Student: What surface of the target does the binder cover?

Tutor: A mostly helical face of a STAS domain-containing protein from Dactylosporangium, greasy in the middle and polar at the edges. The structures and the changes in binding that we discuss are all predictions, not measurements.

Student: The target sequence is MGSDLTADREVTRGGPGPVRVTVRLRGLVDLGTQPILERALDEALAVRDVGEIEVDLSGLTLLDSTGIATILHAYRRGATRHIRVRAHGSTGMVHRVLDITGVLAVLTAED

The starting binder, a nanobody, is EVQLVESGGGLVQAGGSLRLSCVASGINISGQILAWYRQPPGNERDWVATIVGDFTLYADSVKGRFTVSRDNAKNTLYLQMNSLEPEDTATYYCWDVGSAIWGQGTLVTVSS

Backbone model:
């Protein structure tokens, strides 16, 4: 079946820093597509030796409350394992919602 | 029609506590992103706290002193404010992201 959300994973190894996983999202995140996002984040957290996960939001046109909670859940799970989960590239209404709710600051924090 | 009605504001001495309520009608707050903002006299509205799913987020200036929560059965958002300081003096507003609706605000005055 076709999907309104795609999630592509890229693993970067061999640099001086920790293993980095980038999850690139395209389309929309809502109640119907949330399981696709959740699986992508679970798989990123399961990558051997992962230390950083970057969620690229630049392809999203919609990110609702269930999607935001899903990303924040991955952030919390990562933090307990010393894996830094961040997000970047939000635009338009997605960016505005993340900004005004304080979520953007959490997901873009420098540590 | 979506309405948000804040209450619980008042005059309190520094170090005191207040609990603000925001009762929603016309929407079901379960599953919504809800936030508290405040507007100090003569200043812009500042973000205070957000609740989304089971996550709560706070501005640095209120962390450890304020707690946001909700009661879905009463369709009500709360802000528990402890260890209040004169700098917390402001009109407090609740805000529903989904409907883009603000409440009318409730005034909190903290005296030294």
């Amino acid at each position: 079946m076709g999907s309104d959300l795609t999630a592509d994973r890229e693993v970067t190894r061999g640099g001086p820093g920790p293993v980095r996983v980038t999850v690139r999202l395209r389309g929309l995140v809502d109640l119907g597509t949330q399981p696709i996002l959740e699986r992508a984040l679970d798989e990123a957290l399961a990558v051997r030796d992962v230390g950083e996960i970057e969620v690229d939001l630049s392809g999203l046109t919609l990110l609702d409350s269930t999607g935001i909670a899903t990303i924040l859940h991955a952030y919390r799970r990562g933090a307990t394992r010393h894996i830094r989960v961040r997000a970047h590239g939000s635009t338009g209404m997605v960016h505005r919602v993340l900004d005004i709710t304080g979520v953007l600051a959490v997901l873009t924090a420098e540590d | 029609e979506v309405q948000l009605v804040e209450s619980g504001g008042g005059l309190v001495q520094a170090g005191g506590s207040l609990r603000l309520s925001c009762v929603a009608s016309g929407i079901n707050i379960s599953g919504q992103i809800l936030a508290w903002y405040r507007q100090p006299p003569g200043n812009e509205r500042d973000w205070v706290a957000t609740i989304v799913g089971d996550f709560t987020l706070y501005a640095d200036s209120v962390k450890g002193r304020f707690t946001v929560s909700r009661d879905n059965a009463k369709n009500t958002l709360y802000l528990q404010m402890n260890s209040l300081e004169p700098e917390d003096t402001a009109t407090y507003y609740c805000w529903d992201v989904g409907s883009a609706i603000w409440g009318q605000g409730t005034l909190v005055t903290v005296s030294s």

How do they meet?

Tutor: We number sequentially along each chain, without an antibody scheme. The binder's CDR2 loop lies across the target's Ile68, Leu72, His73, Arg76, Val103 and Val106. CDR1 reaches the target's Ser65 and Thr101, while CDR3 and framework residues Tyr37 and Trp47 cover the target from Val97 to Gly102. Every change is in the binder, and each trial is compared with the parent, the best design so far.

Student: What happens with Gly31Gln, Asp54Val and Val97Tyr?

Tutor: Gly31 makes a backbone hydrogen bond to the target's Ser65, Asp54 forms a salt bridge with its Arg76, and the binder's Val97 rests on the target's own Val97. The modelled interface deteriorates. Tyr97 keeps its contact, but Gln31 and Val54 only graze their partners, so the lost polar bonds are plausible causes.

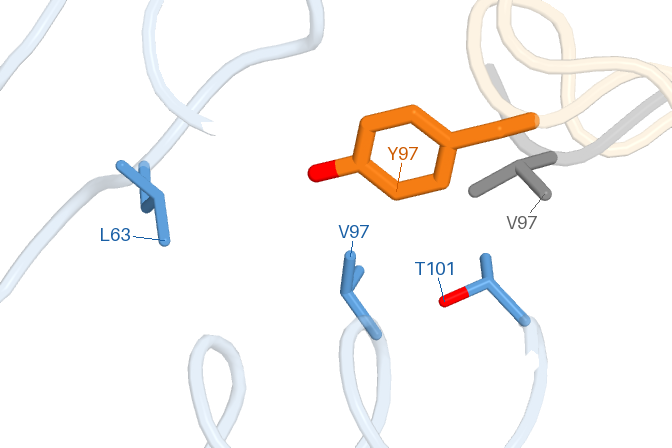
Val97Tyr near the target's Leu63, Val97 and Thr101, with the old side chain gray, the new one orange and target residues blue. Throughout, dashed lines are the polar contacts of just the one model drawn; the text follows the consensus of the predictions, so the two can differ.

Student: And Val52Ala with Asp54Glu?

Tutor: Val52 sits against the target's Ile68, and Asp54 pairs with its Arg76. The calculation strongly disfavors this. Glu54 keeps the bridge, but Ala52 merely brushes the target's Leu72, and binder residues 31, 33 and 97 lose contacts. A smaller side chain beside a longer one may shift the whole binder.

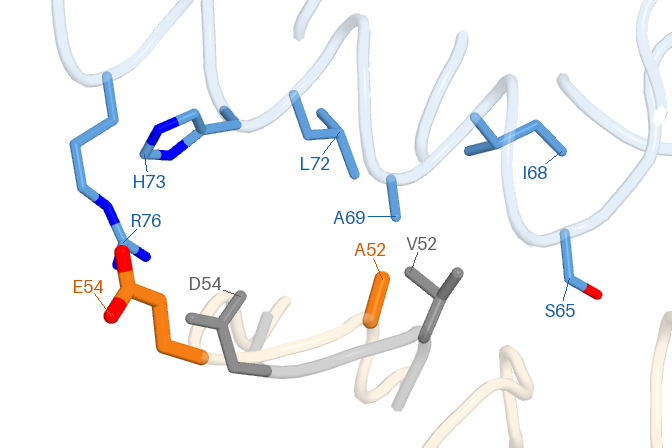
Val52Ala and Asp54Glu with the target's Ile68, Leu72 and Arg76.

Student: What about Phe55Ser and Leu57Phe?

Tutor: Phe55 covers the target's Leu72, His73 and Arg76, and Leu57 its Val103 and Val106. Predicted binding falls sharply, and no reliable pose emerges. Serine may leave greasy surface bare, or phenylalanine may crowd the valines.

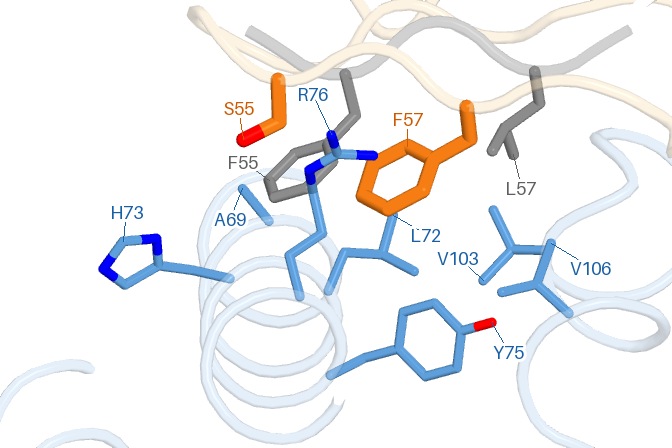
Phe55Ser and Leu57Phe with the target's Leu72, His73, Arg76, Val103 and Val106.

Student: Suppose we combine Gly31Val, Asp54Asn and Leu57Trp.

Tutor: These positions hold the target's Ser65, Arg76 and two valines, respectively. The combination is heavily disfavored, and the binder cannot be placed with confidence. Lost charge and added bulk are both suspects.

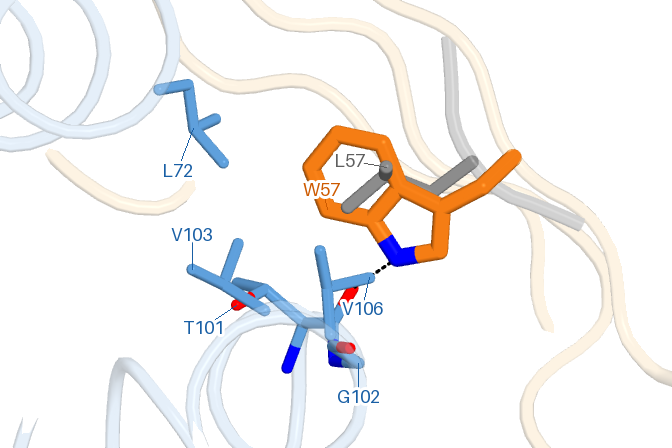
Leu57Trp beside the target's Leu72, Val103 and Val106.

Student: How do Phe55Lys and Val97Ile fare?

Tutor: Phe55 lies on the target's Leu72, His73 and Arg76, and the two Val97 residues meet. The modelled interface deteriorates greatly, leaving the pose uncertain. Lysine would bring positive charge near the target's arginine, a possible source of repulsion.

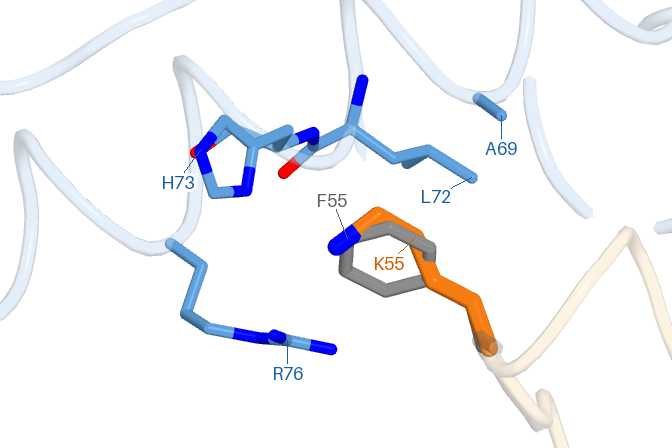
Phe55Lys, laid onto the earlier design's pose, near the target's Leu72, His73 and Arg76.

Student: And Phe55Pro alone?

Tutor: It replaces the ring over those same three target residues, and the calculation disfavors it. Pro55 touches the target's Ala69, Leu72 and His73 but misses Arg76. The binder's Val52 gains the target's Leu72, while Asp54 loses its salt bridge. Proline's short, rigid ring probably reshapes the loop.

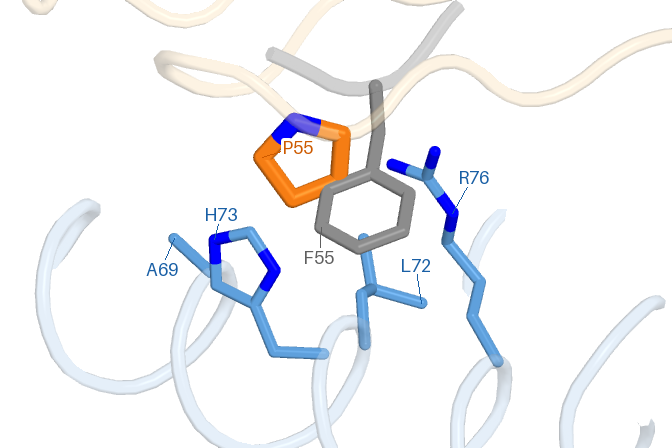
Phe55Pro with the target's Ala69, Leu72, His73 and Arg76.

Student: What do Ile33Phe, Asp54Leu and Leu57Ala do?

Tutor: Ile33 touches the target's Ser65 and Thr101, Asp54 its Arg76, and Leu57 its Val103 and Val106. The modelled interface worsens. Phe33 adds the target's Ile68 and Val103, and Leu54 meets Arg76 through packing and a backbone hydrogen bond. But the salt bridge is gone and Ala57 hardly reaches Val106, losses that may outweigh the gains.

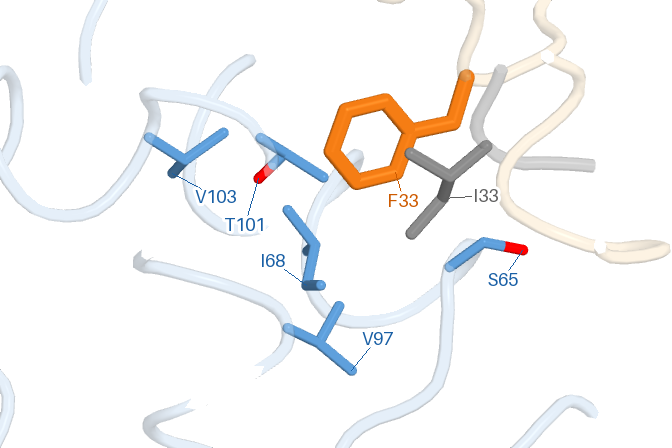
Ile33Phe with the target's Ser65, Ile68, Thr101 and Val103.

Student: What about Ile33Phe by itself?

Tutor: Again we start from isoleucine on the target's Ser65 and Thr101. This change is favored and becomes the parent. The ring also reaches the target's Ile68, Val97 and Val103, and the binder's Val97 gains the target's Thr101, though Gly31 loses its hydrogen bond. Fuller coverage of the greasy patch likely helps, which points to the other two changes for the previous setback.

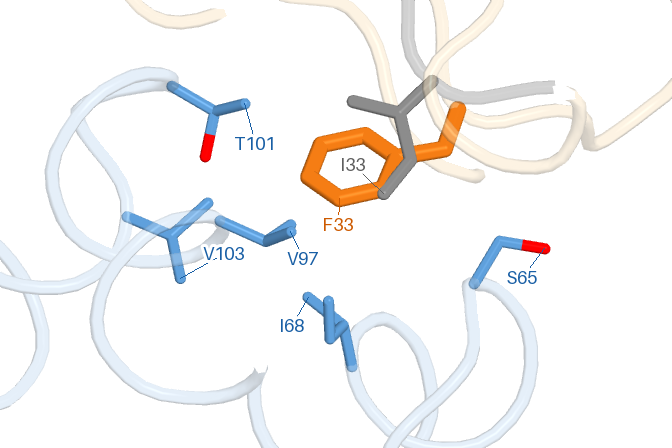
Ile33Phe among the target's Ser65, Ile68, Val97, Thr101 and Val103.

Student: What comes of Gly53Ser, Phe55Tyr and Leu57Asn?

Tutor: Gly53 has no lasting contact, Phe55 covers the target's Leu72, His73 and Arg76, and Leu57 its valines. The calculation strongly disfavors the set and gives no dependable pose. Polar asparagine seems a poor match for valines, though its effect is not isolated.

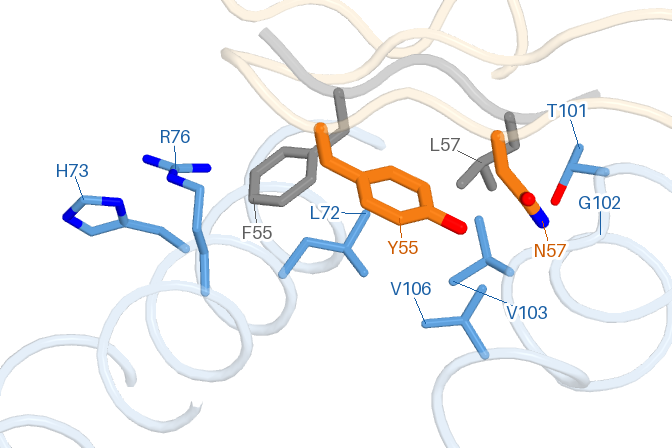
Phe55Tyr and Leu57Asn near the target's Leu72, His73, Val103 and Val106.

Student: And Asp54Tyr, Phe55Tyr and Trp95Asp?

Tutor: Asp54 bridges to the target's Arg76, Phe55 covers its usual three partners, and Trp95 leans on the target's Ile100. The modelled interface deteriorates. Tyr55 keeps its packing and adds a hydrogen bond to the target's His73, but Tyr54 and Asp95 make no consistent contact, so they are the likelier causes.

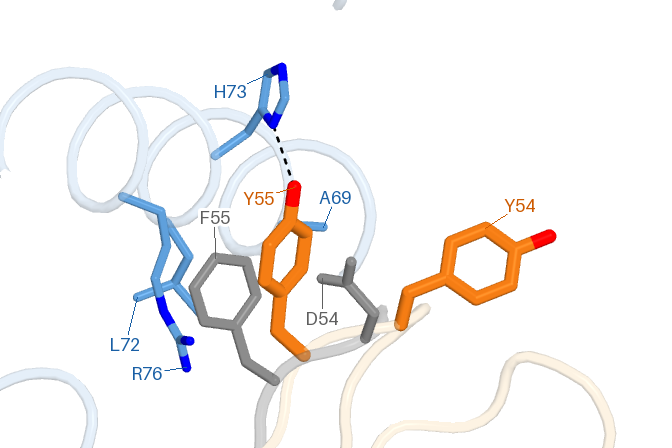
Asp54Tyr and Phe55Tyr with the target's Leu72, His73 and Arg76.

Student: What if we make Trp95His and Val97His?

Tutor: In the parent, these touch the target's Ile100 and Thr101, respectively. Predicted binding is essentially unchanged, so the parent stays. His95 loses contact while His97 reaches both target residues, perhaps compensating.

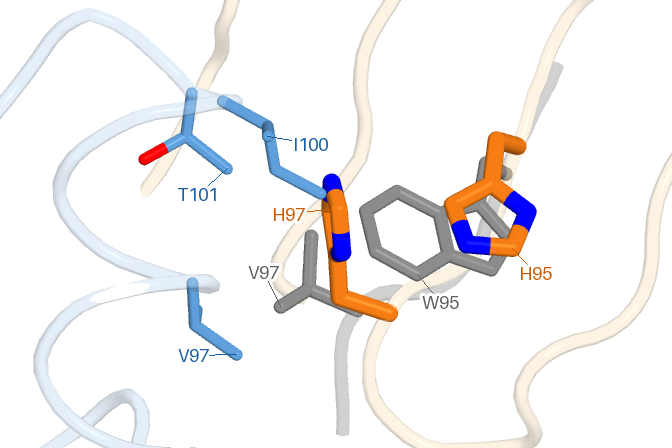
Trp95His and Val97His near the target's Val97, Ile100 and Thr101.

Student: How about Gly31Ser, Phe33Trp and Phe55Ile?

Tutor: Gly31 now just skims the target's Ser65, Phe33 spans its patch from Ser65 to Val103, and Phe55 covers Leu72, His73 and Arg76. Together the changes are strongly disfavored. Ser31 adds nothing and Ile55 keeps all three partners, but Trp33 loses the target's Val103, and Asp54 trades its salt bridge for a hydrogen bond to the target's His73. Tryptophan may be too bulky here.

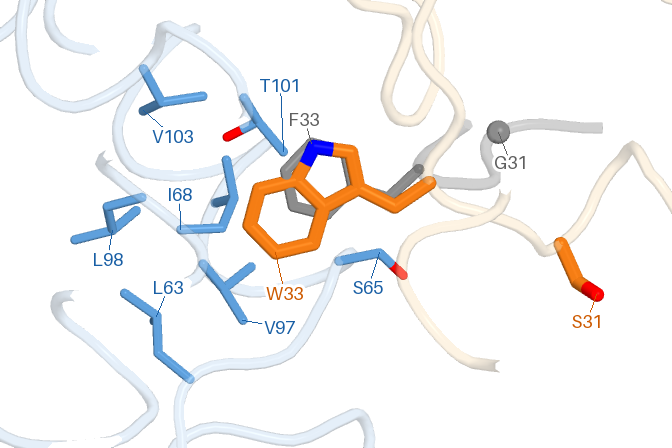
Gly31Ser and Phe33Trp with the target's Ser65, Ile68, Thr101 and Val103.

Student: And Thr50Leu with Phe55Val?

Tutor: Thr50 touches the target's Thr101 and hydrogen-bonds to its backbone, while Phe55 lies over Leu72, His73 and Arg76. The modelled interface deteriorates badly, with no trustworthy pose. Leucine lacks threonine's hydroxyl, and valine may be too short.

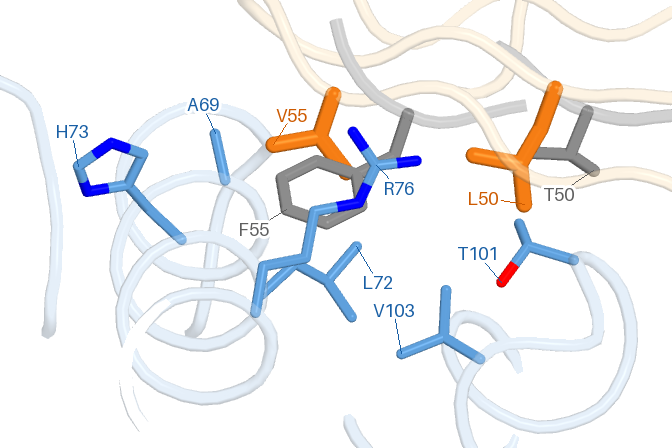
Thr50Leu and Phe55Val near the target's Leu72, His73, Arg76 and Thr101.

Student: What happens with Gly53Glu and Phe55Ile?

Tutor: Gly53 has no regular partner, and Phe55 has its usual three. The calculation favors the pair, and both are carried forward. Glu53 rests on the target's Ala69 and hydrogen-bonds to His73, while Ile55 preserves the ring's contacts. Glutamate's reach to the polar edge may explain the gain, though the two changes share the credit.

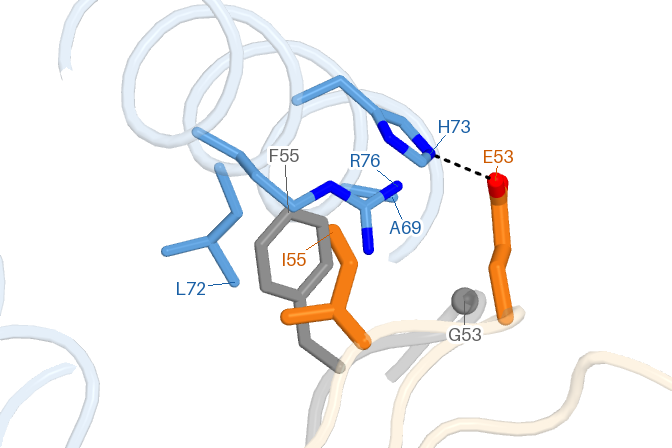
Gly53Glu and Phe55Ile with the target's Ala69, Leu72, His73 and Arg76.

Student: What about Val52Pro and Glu53Ser?

Tutor: Val52 now lightly touches the target's Ser65, Ala69 and Leu72, and Glu53 holds Ala69 and His73. Predicted binding drops steeply. Pro52 makes only faint contacts, and Ser53 grazes Ala69 without bonding to His73. Serine is probably too short, and proline may distort the loop.

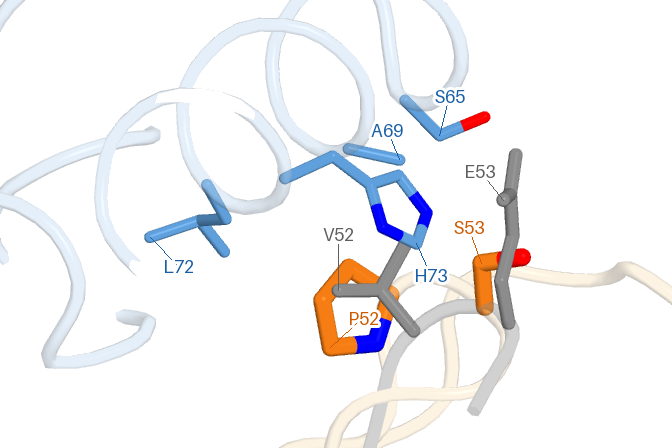
Val52Pro and Glu53Ser with the target's Ser65, Ala69, Leu72 and His73.

Student: And Phe33Met, Thr50Pro and Ile55Thr?

Tutor: In this parent, Phe33 covers the target's Ser65, Ile68 and Thr101, Thr50 bonds to the Thr101 backbone, and Ile55 covers Leu72, His73 and Arg76. The set is heavily disfavored, and the pose is unresolved. Proline cannot donate that hydrogen bond, and threonine offers less greasy surface than isoleucine, so either could contribute.

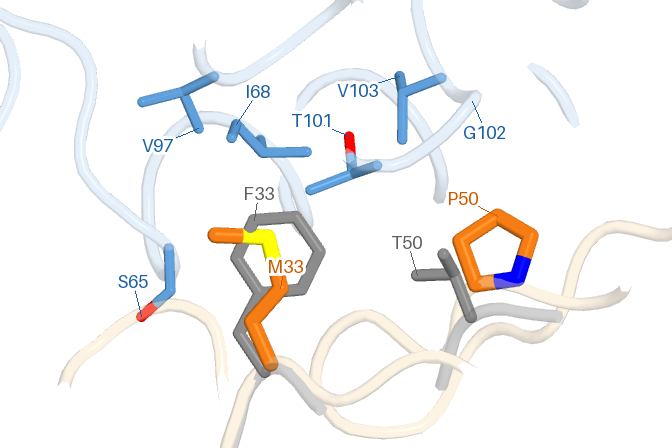
Phe33Met and Thr50Pro near the target's Ser65, Ile68 and Thr101.

Student: How do Phe33Trp, Asp54Trp and Ile55Leu compare?

Tutor: Phe33 and Ile55 have the contacts just described, and Asp54 pairs with the target's Arg76. The modelled interface deteriorates severely. With no credible pose, contacts cannot explain it, though two tryptophans add bulk and one removes a charge.

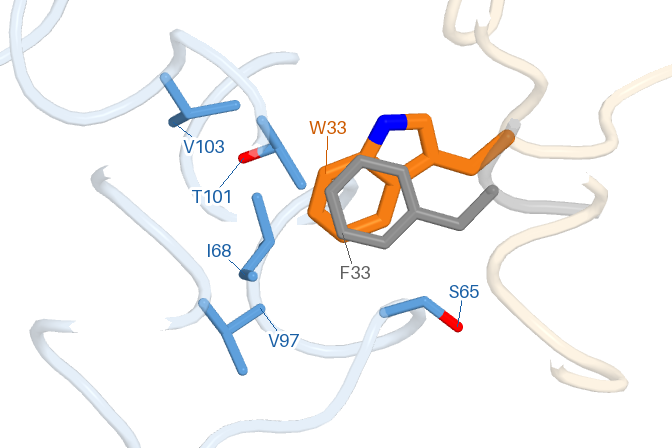
Phe33Trp beside the target's Ser65, Ile68, Thr101 and Val103.

Student: Suppose we make Glu53Met and Asp54Lys.

Tutor: These two acids engage the target's Ala69 and His73, and its Arg76, respectively. The calculation strongly disfavors replacing them. Met53 keeps Ala69 but loses the hydrogen bond, and Lys54 finds no stable partner. New contacts from the binder's Thr56 to the target's Arg76, and Leu57 to its Leu72, do not compensate. This edge seems to prefer negative charge.

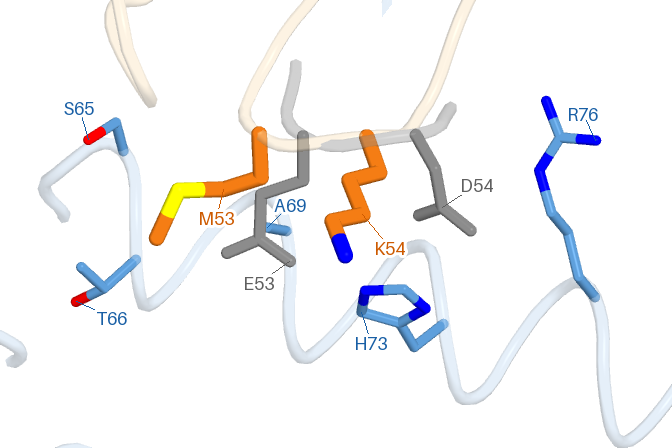
Glu53Met and Asp54Lys with the target's Ala69, His73 and Arg76.

Student: And Phe33Met, Trp95Tyr and Gly98Asp?

Tutor: Phe33 sits on the target's Ser65, Ile68 and Thr101, Trp95 on its Ile100, and Gly98 has no steady partner. The modelled interface improves, and all three changes are kept. Met33 retains the ring's partners, Tyr95 only brushes Ile100, and Asp98 hydrogen-bonds to the target's Ser65. That new bond may drive the gain, but this trial does not isolate it.

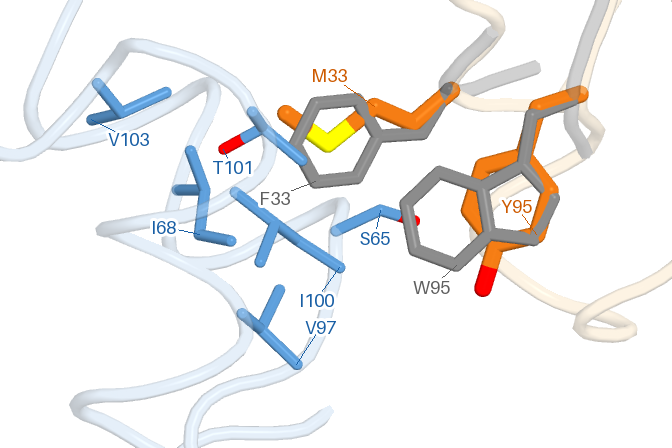
Phe33Met and Trp95Tyr with the target's Ser65, Ile68, Ile100 and Thr101.

Student: Which design is best overall?

Tutor: That one, which carries Ile33Met, Gly53Glu, Phe55Ile, Trp95Tyr and Gly98Asp relative to the start. Its predicted binding is far better than the starting design's, and its interface is modelled with confidence.

Its sequence is EVQLVESGGGLVQAGGSLRLSCVASGINISGQMLAWYRQPPGNERDWVATIVEDITLYADSVKGRFTVSRDNAKNTLYLQMNSLEPEDTATYYCYDVDSAIWGQGTLVTVSS

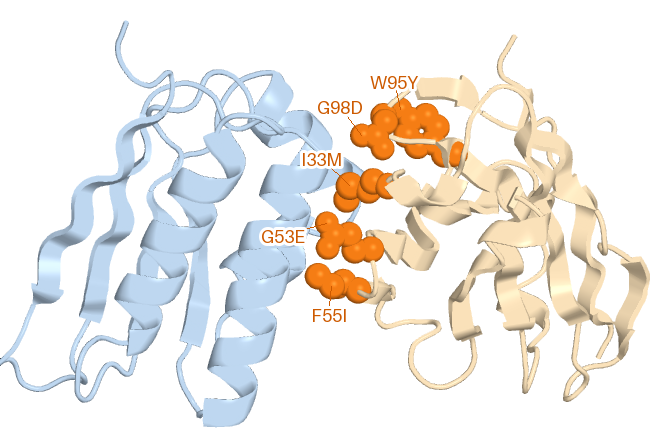
The whole final complex, with the target pale blue, the binder pale orange and side chains that differ from the start as orange spheres.

Student: So what does this target want from a binder?

Tutor: The predictions favor well-fitted greasy side chains in the middle and acids at the edges. That means phenylalanine or methionine at binder position 33 over the target's Ile68 and Thr101, isoleucine or phenylalanine at 55 over its Leu72, and leucine at 57 on its Val103 and Val106. The binder's Glu53, Asp54 and Asp98 meet the target's His73, Arg76 and Ser65, respectively. Thr50 bonds to the target's backbone, as do Tyr37 and Trp47, which were never varied. Position 95 looks more tolerant.

The predictions disfavor proline at 55 and designs that replace Thr50, Val52, Asp54 or Leu57. They also argue against tryptophan at 33 and lysine near the target's Arg76. Apart from proline at 55, these warnings rest on combined changes, so the blame on any single residue remains an inference.